The target is bacterial methionyl-tRNA formyltransferase, which formylates the methionine on initiator tRNA. Its site combines an extended loop, a helical face rich in arginine and a protruding tryptophan flanked by prolines.

Target sequence: MQPDTGVTYAPRLTSEDGRIDWTQNATTIDRQIRALTPWPGTFTTLEDGTVIKIGGGIPLPGNPIAQQPGTVVDDQLTVACATGCIRLTRLQRPGRGMMEADAFLRGQPLPVGTCLGSPAPDSTP

The starting binder has 64 residues, with an N-terminal loop and three helices: NNLTFDLSDFSEEELEELKEAFENPEDFEEDMRQLIKEAKSEKSRERFEEYFEMYKKKREEYLQ

Computed backbone of the complex, before any changes:
Amino acid sequence: MQPDTGVTYAPRLTSEDGRIDWTQNATTIDRQIRALTPWPGTFTTLEDGTVIKIGGGIPLPGNPIAQQPGTVVDDQLTVACATGCIRLTRLQRPGRGMMEADAFLRGQPLPVGTCLGSPAPDSTP
Amino acid sequence: NNLTFDLSDFSEEELEELKEAFENPEDFEEDMRQLIKEAKSEKSRERFEEYFEMYKKKREEYLQ
């Protein structure tokens, strides 16, 4: 019996540590997703404030046409970053389980030109 | 919001992801070092360093 199975650890991470900042390089964002999945998770937001958890991505080489960071640039959920782009592969909307991007898009369309990562909620207490 | 790391809250798929990280630590550890290096603030860096130390402890326990 592993004595620490089920033991609660409380590092000082906050949920905001999982917020994706699209003004970073694609490789940085991919590392954040990998390092924080499954716990505490990473997320972005839609323009209406809907929180979307991100469970996986694939950084792609090269830079797409000059796009604002956070912009969806193709029909496979590739998102422009400060440098490079990242194809999101696993996403979760509120109240649903984590799913593959193609299934996610059938329930929540995110067409080319969609901007992710609305400004963070006002951080002033 | 402050978060707690409690293994009883993870699904079987999430536990398998953690086990994979424990069994193949090199990629995870490199990702953590870069995340710490690129942290936006000293406070975030400290929090990620604490998280990395927790991972190392849990991995040692897993390998026993």

All structures and binding outcomes here are computed predictions rather than measurements. Each variant is built on, and compared with, the best design so far, the incumbent.

## Variant 1: p.Lys40Val/p.Arg47Lys

Binder Lys40, in a loop, forms a salt bridge with target Asp21. Arg47, on helix 3, pairs with target Asp17 and lies against Arg12 and Leu13. The variant ranks level with the starting design, which stays. Val40 makes no lasting contact, Lys47 keeps the Asp17 bridge, and the binder's N-terminal loop gains backbone hydrogen bonds to target Thr8 and Ala10. Gains and losses may simply cancel.

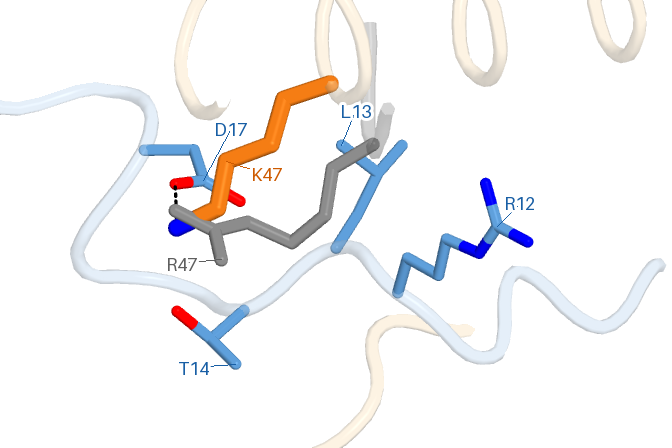
The p.Arg47Lys change beside target Arg12, Leu13 and Asp17, with the old side chain gray, the new one orange and target residues blue. Only one of the repeated predictions is pictured each time, with dashes for its possible hydrogen bonds; the description keeps to bonds found in a majority of the models.

## Variant 2: p.Ser44Arg

Binder Ser44, on helix 3, only grazes target Asp17. Arginine here is predicted to stabilize the complex greatly, and this variant becomes the incumbent. Arg44 forms a salt bridge with Asp17, probably because it has both the reach and the charge that serine lacks.

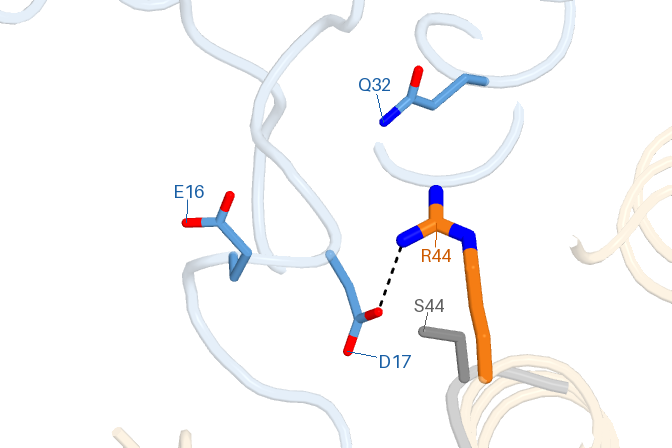
The p.Ser44Arg change with target Glu16, Asp17 and Gln32.

## Variant 3: p.Leu3Pro

In the binder's N-terminal loop, Leu3 rests against target Thr14, Ser15, Trp39 and Pro40. Proline is expected to make little difference, so leucine stays. Pro3 gives up Ser15 but holds the rest, suggesting that a compact nonpolar ring can cover this patch too.

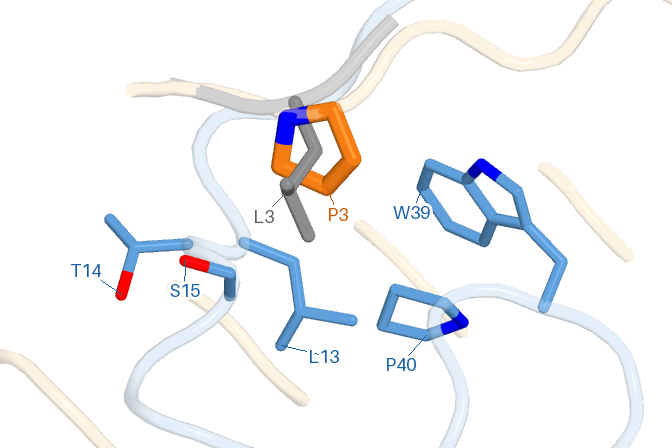
The p.Leu3Pro change among target Thr14, Ser15, Trp39 and Pro40.

## Variant 4: p.Glu50Val

Binder Glu50, on helix 3, lies along target Pro11 and Arg12, engaging the arginine through a salt bridge and a hydrogen bond to its backbone. Valine ranks worse and is dropped. Val50 touches only target Ala10, and the loss of the polar links is the likely cost.

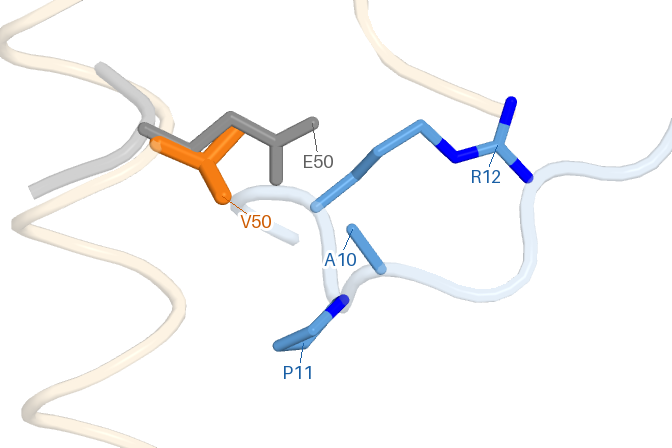
The p.Glu50Val change near target Ala10, Pro11 and Arg12.

## Variant 5: p.Glu50Met

The same glutamate, with its hold on target Pro11 and Arg12, now becomes methionine. This is expected to hurt badly, and Glu50 remains. Met50 finds no stable partner, the binder shifts, and its Lys40 loses the bridge to target Asp21. With both a short and a long nonpolar replacement ranking lower, the carboxylate seems to be what matters.

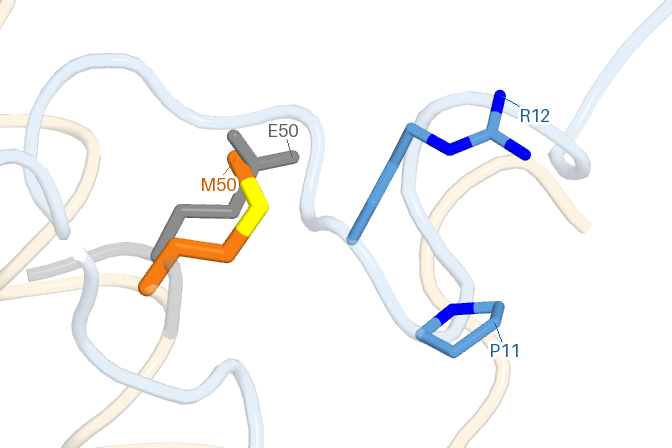
The p.Glu50Met change beside target Pro11 and Arg12.

## Variant 6: p.Leu35Ala/p.Lys57Phe

Binder Leu35, on helix 2, sits against target Arg31 and Gln32, while Lys57, on helix 3, has no regular partner. The pair ranks far worse and is discarded. No reliable binding arrangement emerges, so there are no new contacts to read. Shortening the leucine could hollow out the interface, but the phenylalanine may also be responsible.

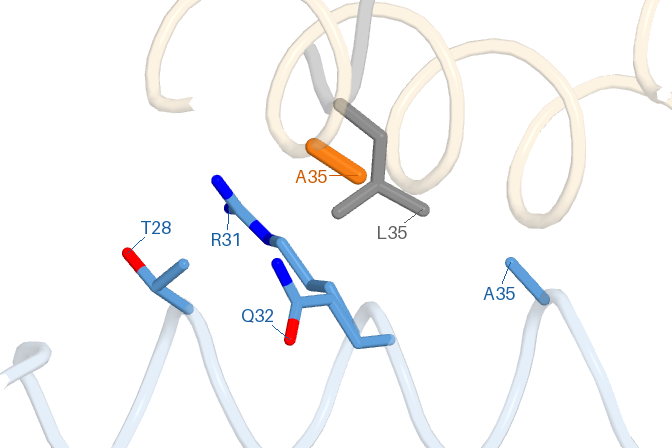
The p.Leu35Ala change with target Thr28, Arg31, Gln32 and Ala35.

## Variant 7: p.Ala21Lys/p.Glu38Asp

Binder Ala21, on helix 1, does not engage the target, and Glu38, on helix 2, hydrogen-bonds to target Thr28. Together the changes are expected to help, and both enter the incumbent. Lys21 hydrogen-bonds to the backbone of target Arg34, Ala35 and Thr37, whereas Asp38 scarcely reaches Thr28. An amine suits the free carbonyls at the end of a helix, a plausible source of the gain, though neither change is tested alone.

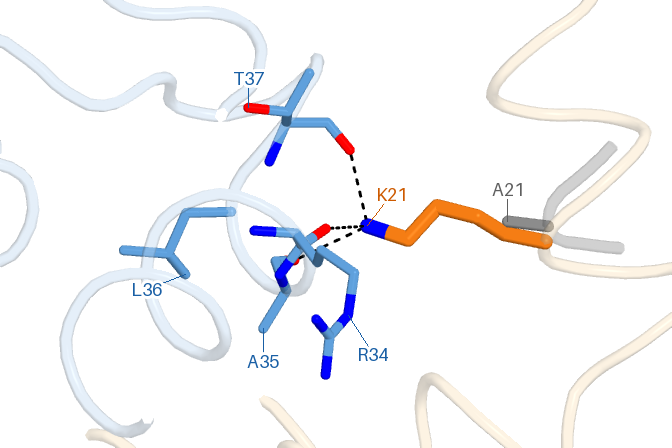
The p.Ala21Lys change near target Arg34, Ala35, Leu36 and Thr37.

## Variant 8: p.Met54Gln

On helix 3, binder Met54 contacts target Pro11 and Trp39. Glutamine is predicted to destabilize the complex, and the incumbent stands. Gln54 only brushes Trp39, and binder Arg47 and Phe48 lose touch with target Leu13. In this setting, the polar amide apparently supports the packing of helix 3 less well.

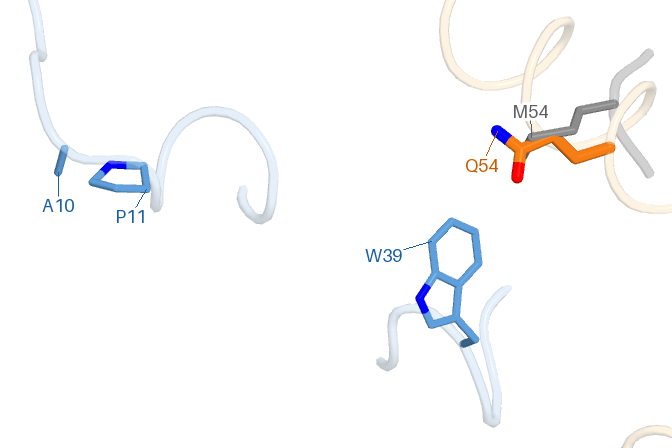
The p.Met54Gln change with target Ala10, Pro11 and Trp39.

## Variant 9: p.Asn2Leu/p.Arg44Leu

Binder Asn2, in the N-terminal loop, has no consistent contact, while Arg44 pairs with target Asp17. This variant ranks worse and is set aside. Leu2 picks up target Pro11, but Leu44 leaves the interface. Given variant 2, the missing salt bridge is the likelier cause.

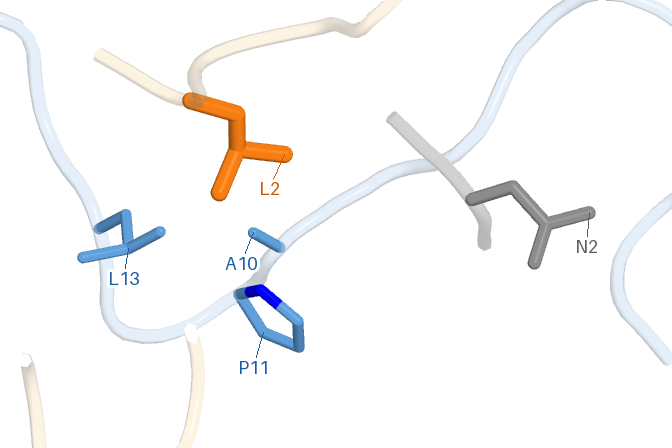
The p.Asn2Leu change near target Ala10, Pro11 and Leu13, with the old binder laid onto the new pose.

## Variant 10: p.Glu29Met

Binder Glu29, on helix 2, makes no sustained contact with the target. Methionine is expected to hurt and is not kept. Met29 is equally uninvolved, and binder Glu50 gains a contact with target Tyr9. The contacts do not explain this result.

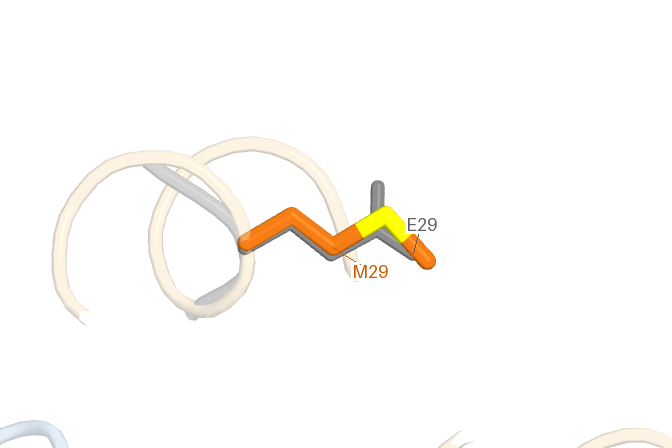
The p.Glu29Met change, with no target residue close enough to be drawn.

## Variant 11: p.Asp31Val/p.Ser41Lys

Binder Asp31, on helix 2, forms salt bridges with target Arg31 and Arg34, whereas Ser41, in a loop, has no settled partner. The pair is predicted to destabilize the complex severely and is dropped. The binder's placement becomes too uncertain to assign contacts. Valine cannot offset the arginines' charge, which may be the reason, although Lys41 cannot be excluded.

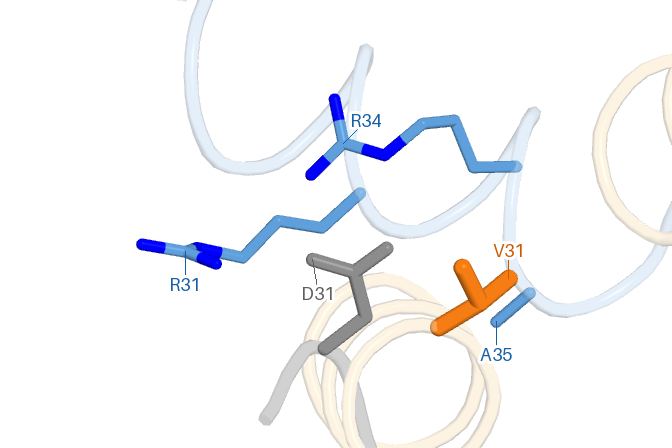
The p.Asp31Val change beside target Arg31, Arg34 and Ala35, with the variant laid onto the earlier design's pose.

## Variant 12: p.Glu17Ala/p.Glu46Gly

Binder Glu17, on helix 1, leans on target Pro38, and Glu46, on helix 3, pairs with target Arg12. The result ranks far worse, so both glutamates stay. Ala17 hardly reaches Pro38, Gly46 loses the salt bridge, and the binder moves. Glycine may also loosen the helix, but these effects cannot be separated.

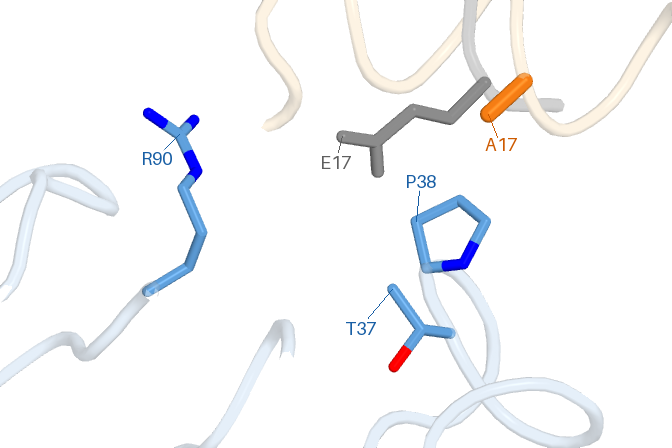
The p.Glu17Ala change with target Thr37, Pro38 and Arg90.

## Variant 13: p.Phe28His/p.Met54Gln

Binder Phe28, on helix 2, rests on target Ala35, and Met54 touches target Pro11 and Trp39. The combination ranks better and becomes the incumbent. His28 keeps the Ala35 contact and adds a hydrogen bond to its backbone, which binder Lys21 gives up. The pose shifts, bringing binder Met32 and Leu35 onto target Ala35 and settling Gln54 against Trp39. Because glutamine alone ranked worse on the same incumbent, histidine appears to make the difference, perhaps through a pose that accommodates Gln54.

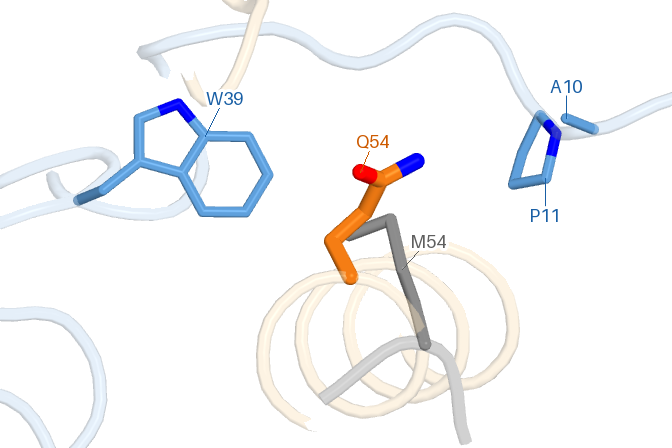
The p.Met54Gln change, made alongside p.Phe28His, near target Ala10, Pro11 and Trp39.

## Variant 14: p.Leu3Glu

Binder Leu3 now covers target Leu13, Thr14, Ser15 and Pro40. Glutamate is expected to hurt, and leucine is retained. Glu3 merely skims target Thr14 and Trp39, while binder Glu50 and Tyr51 lose target Leu13. Since proline was tolerated earlier, this patch probably prefers a nonpolar side chain to a charge.

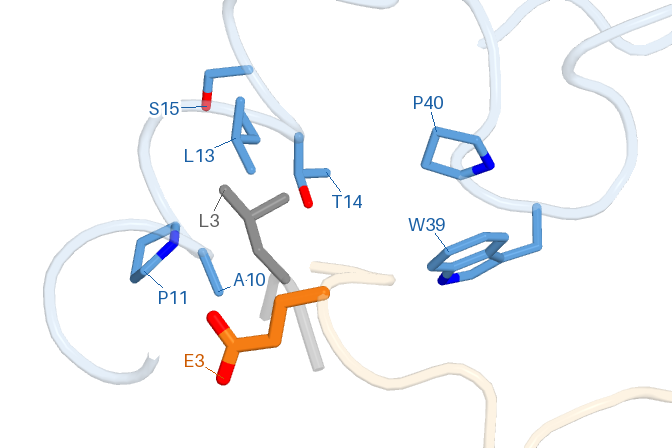
The p.Leu3Glu change among target Leu13, Thr14, Ser15, Trp39 and Pro40.

## Variant 15: p.Thr4Lys/p.Gln34Glu

The backbone of binder Thr4 hydrogen-bonds to target Trp39, and Gln34, on helix 2, lies against target Arg31. These changes rank far worse and are discarded. Lys4 loses the hydrogen bond, while Glu34 stays against Arg31 without forming a salt bridge. That points tentatively to position 4, where branched threonine may hold the backbone in a suitable shape.

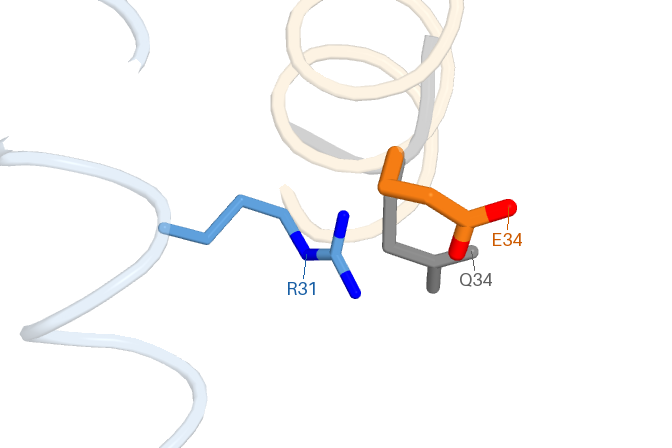
The p.Gln34Glu change beside target Arg31.

## Variant 16: p.Leu3Glu/p.Thr4Lys

Binder Leu3 spans target Leu13 to Ser15 and Pro40, and Thr4 bonds to target Trp39. Replacing both is predicted to destabilize the complex greatly, and the incumbent holds. Neither new residue keeps a contact, and binder Glu17 loses its salt bridge with target Arg90. The drop exceeds that for p.Leu3Glu alone, suggesting that Lys4 adds a penalty by further loosening the loop.

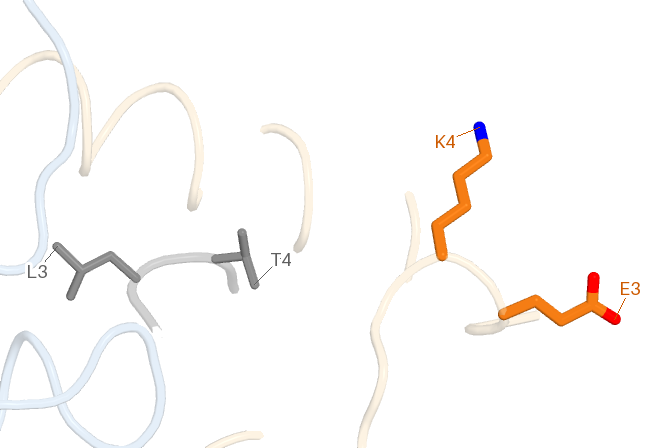
The p.Leu3Glu/p.Thr4Lys changes, with the old binder laid onto the new pose and no target residue close enough to be drawn.

## The final design

The best design is variant 13, which carries p.Ala21Lys/p.Phe28His/p.Glu38Asp/p.Ser44Arg/p.Met54Gln. It ranks far better than the start, and its interface is predicted with confidence.

Final sequence: NNLTFDLSDFSEEELEELKEKFENPEDHEEDMRQLIKDAKSEKRRERFEEYFEQYKKKREEYLQ

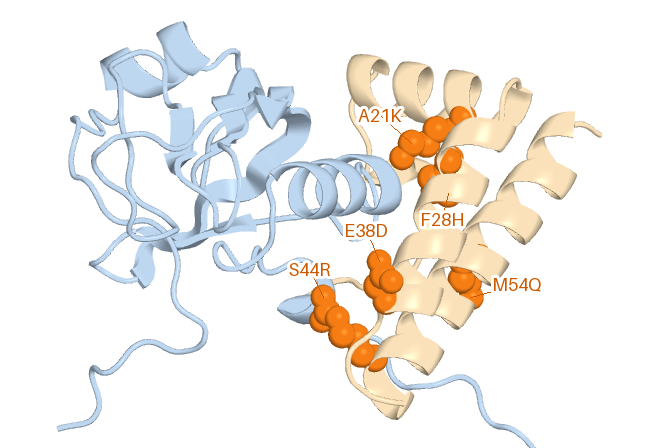
The whole final complex, with the target pale blue, the binder pale orange and side chains that differ from the start as orange spheres.

## What this target wants

The predictions favor complementary charges, most clearly an arginine at binder position 44, joining Arg47 against target Asp17. They also favor glutamate at 50, although its salt bridge is absent from the final pose. Paired changes offer weaker support for Asp31 facing target Arg31 and Arg34, and for glutamates at 17 and 46.

Along the target backbone from Arg34 to Thr37, the preferred designs offer hydrogen-bond donors, binder Lys21 and His28, with Leu35 packed nearby. Around target Trp39 and Pro40, they keep a nonpolar residue at binder position 3 and threonine at 4. Binder Phe5, Phe10, Tyr51 and Tyr55 also meet that tryptophan, but are never varied.

The predictions argue against charges at binder positions 3 and 4, nonpolar replacements at 44 and 50, and glutamine at 54 without His28.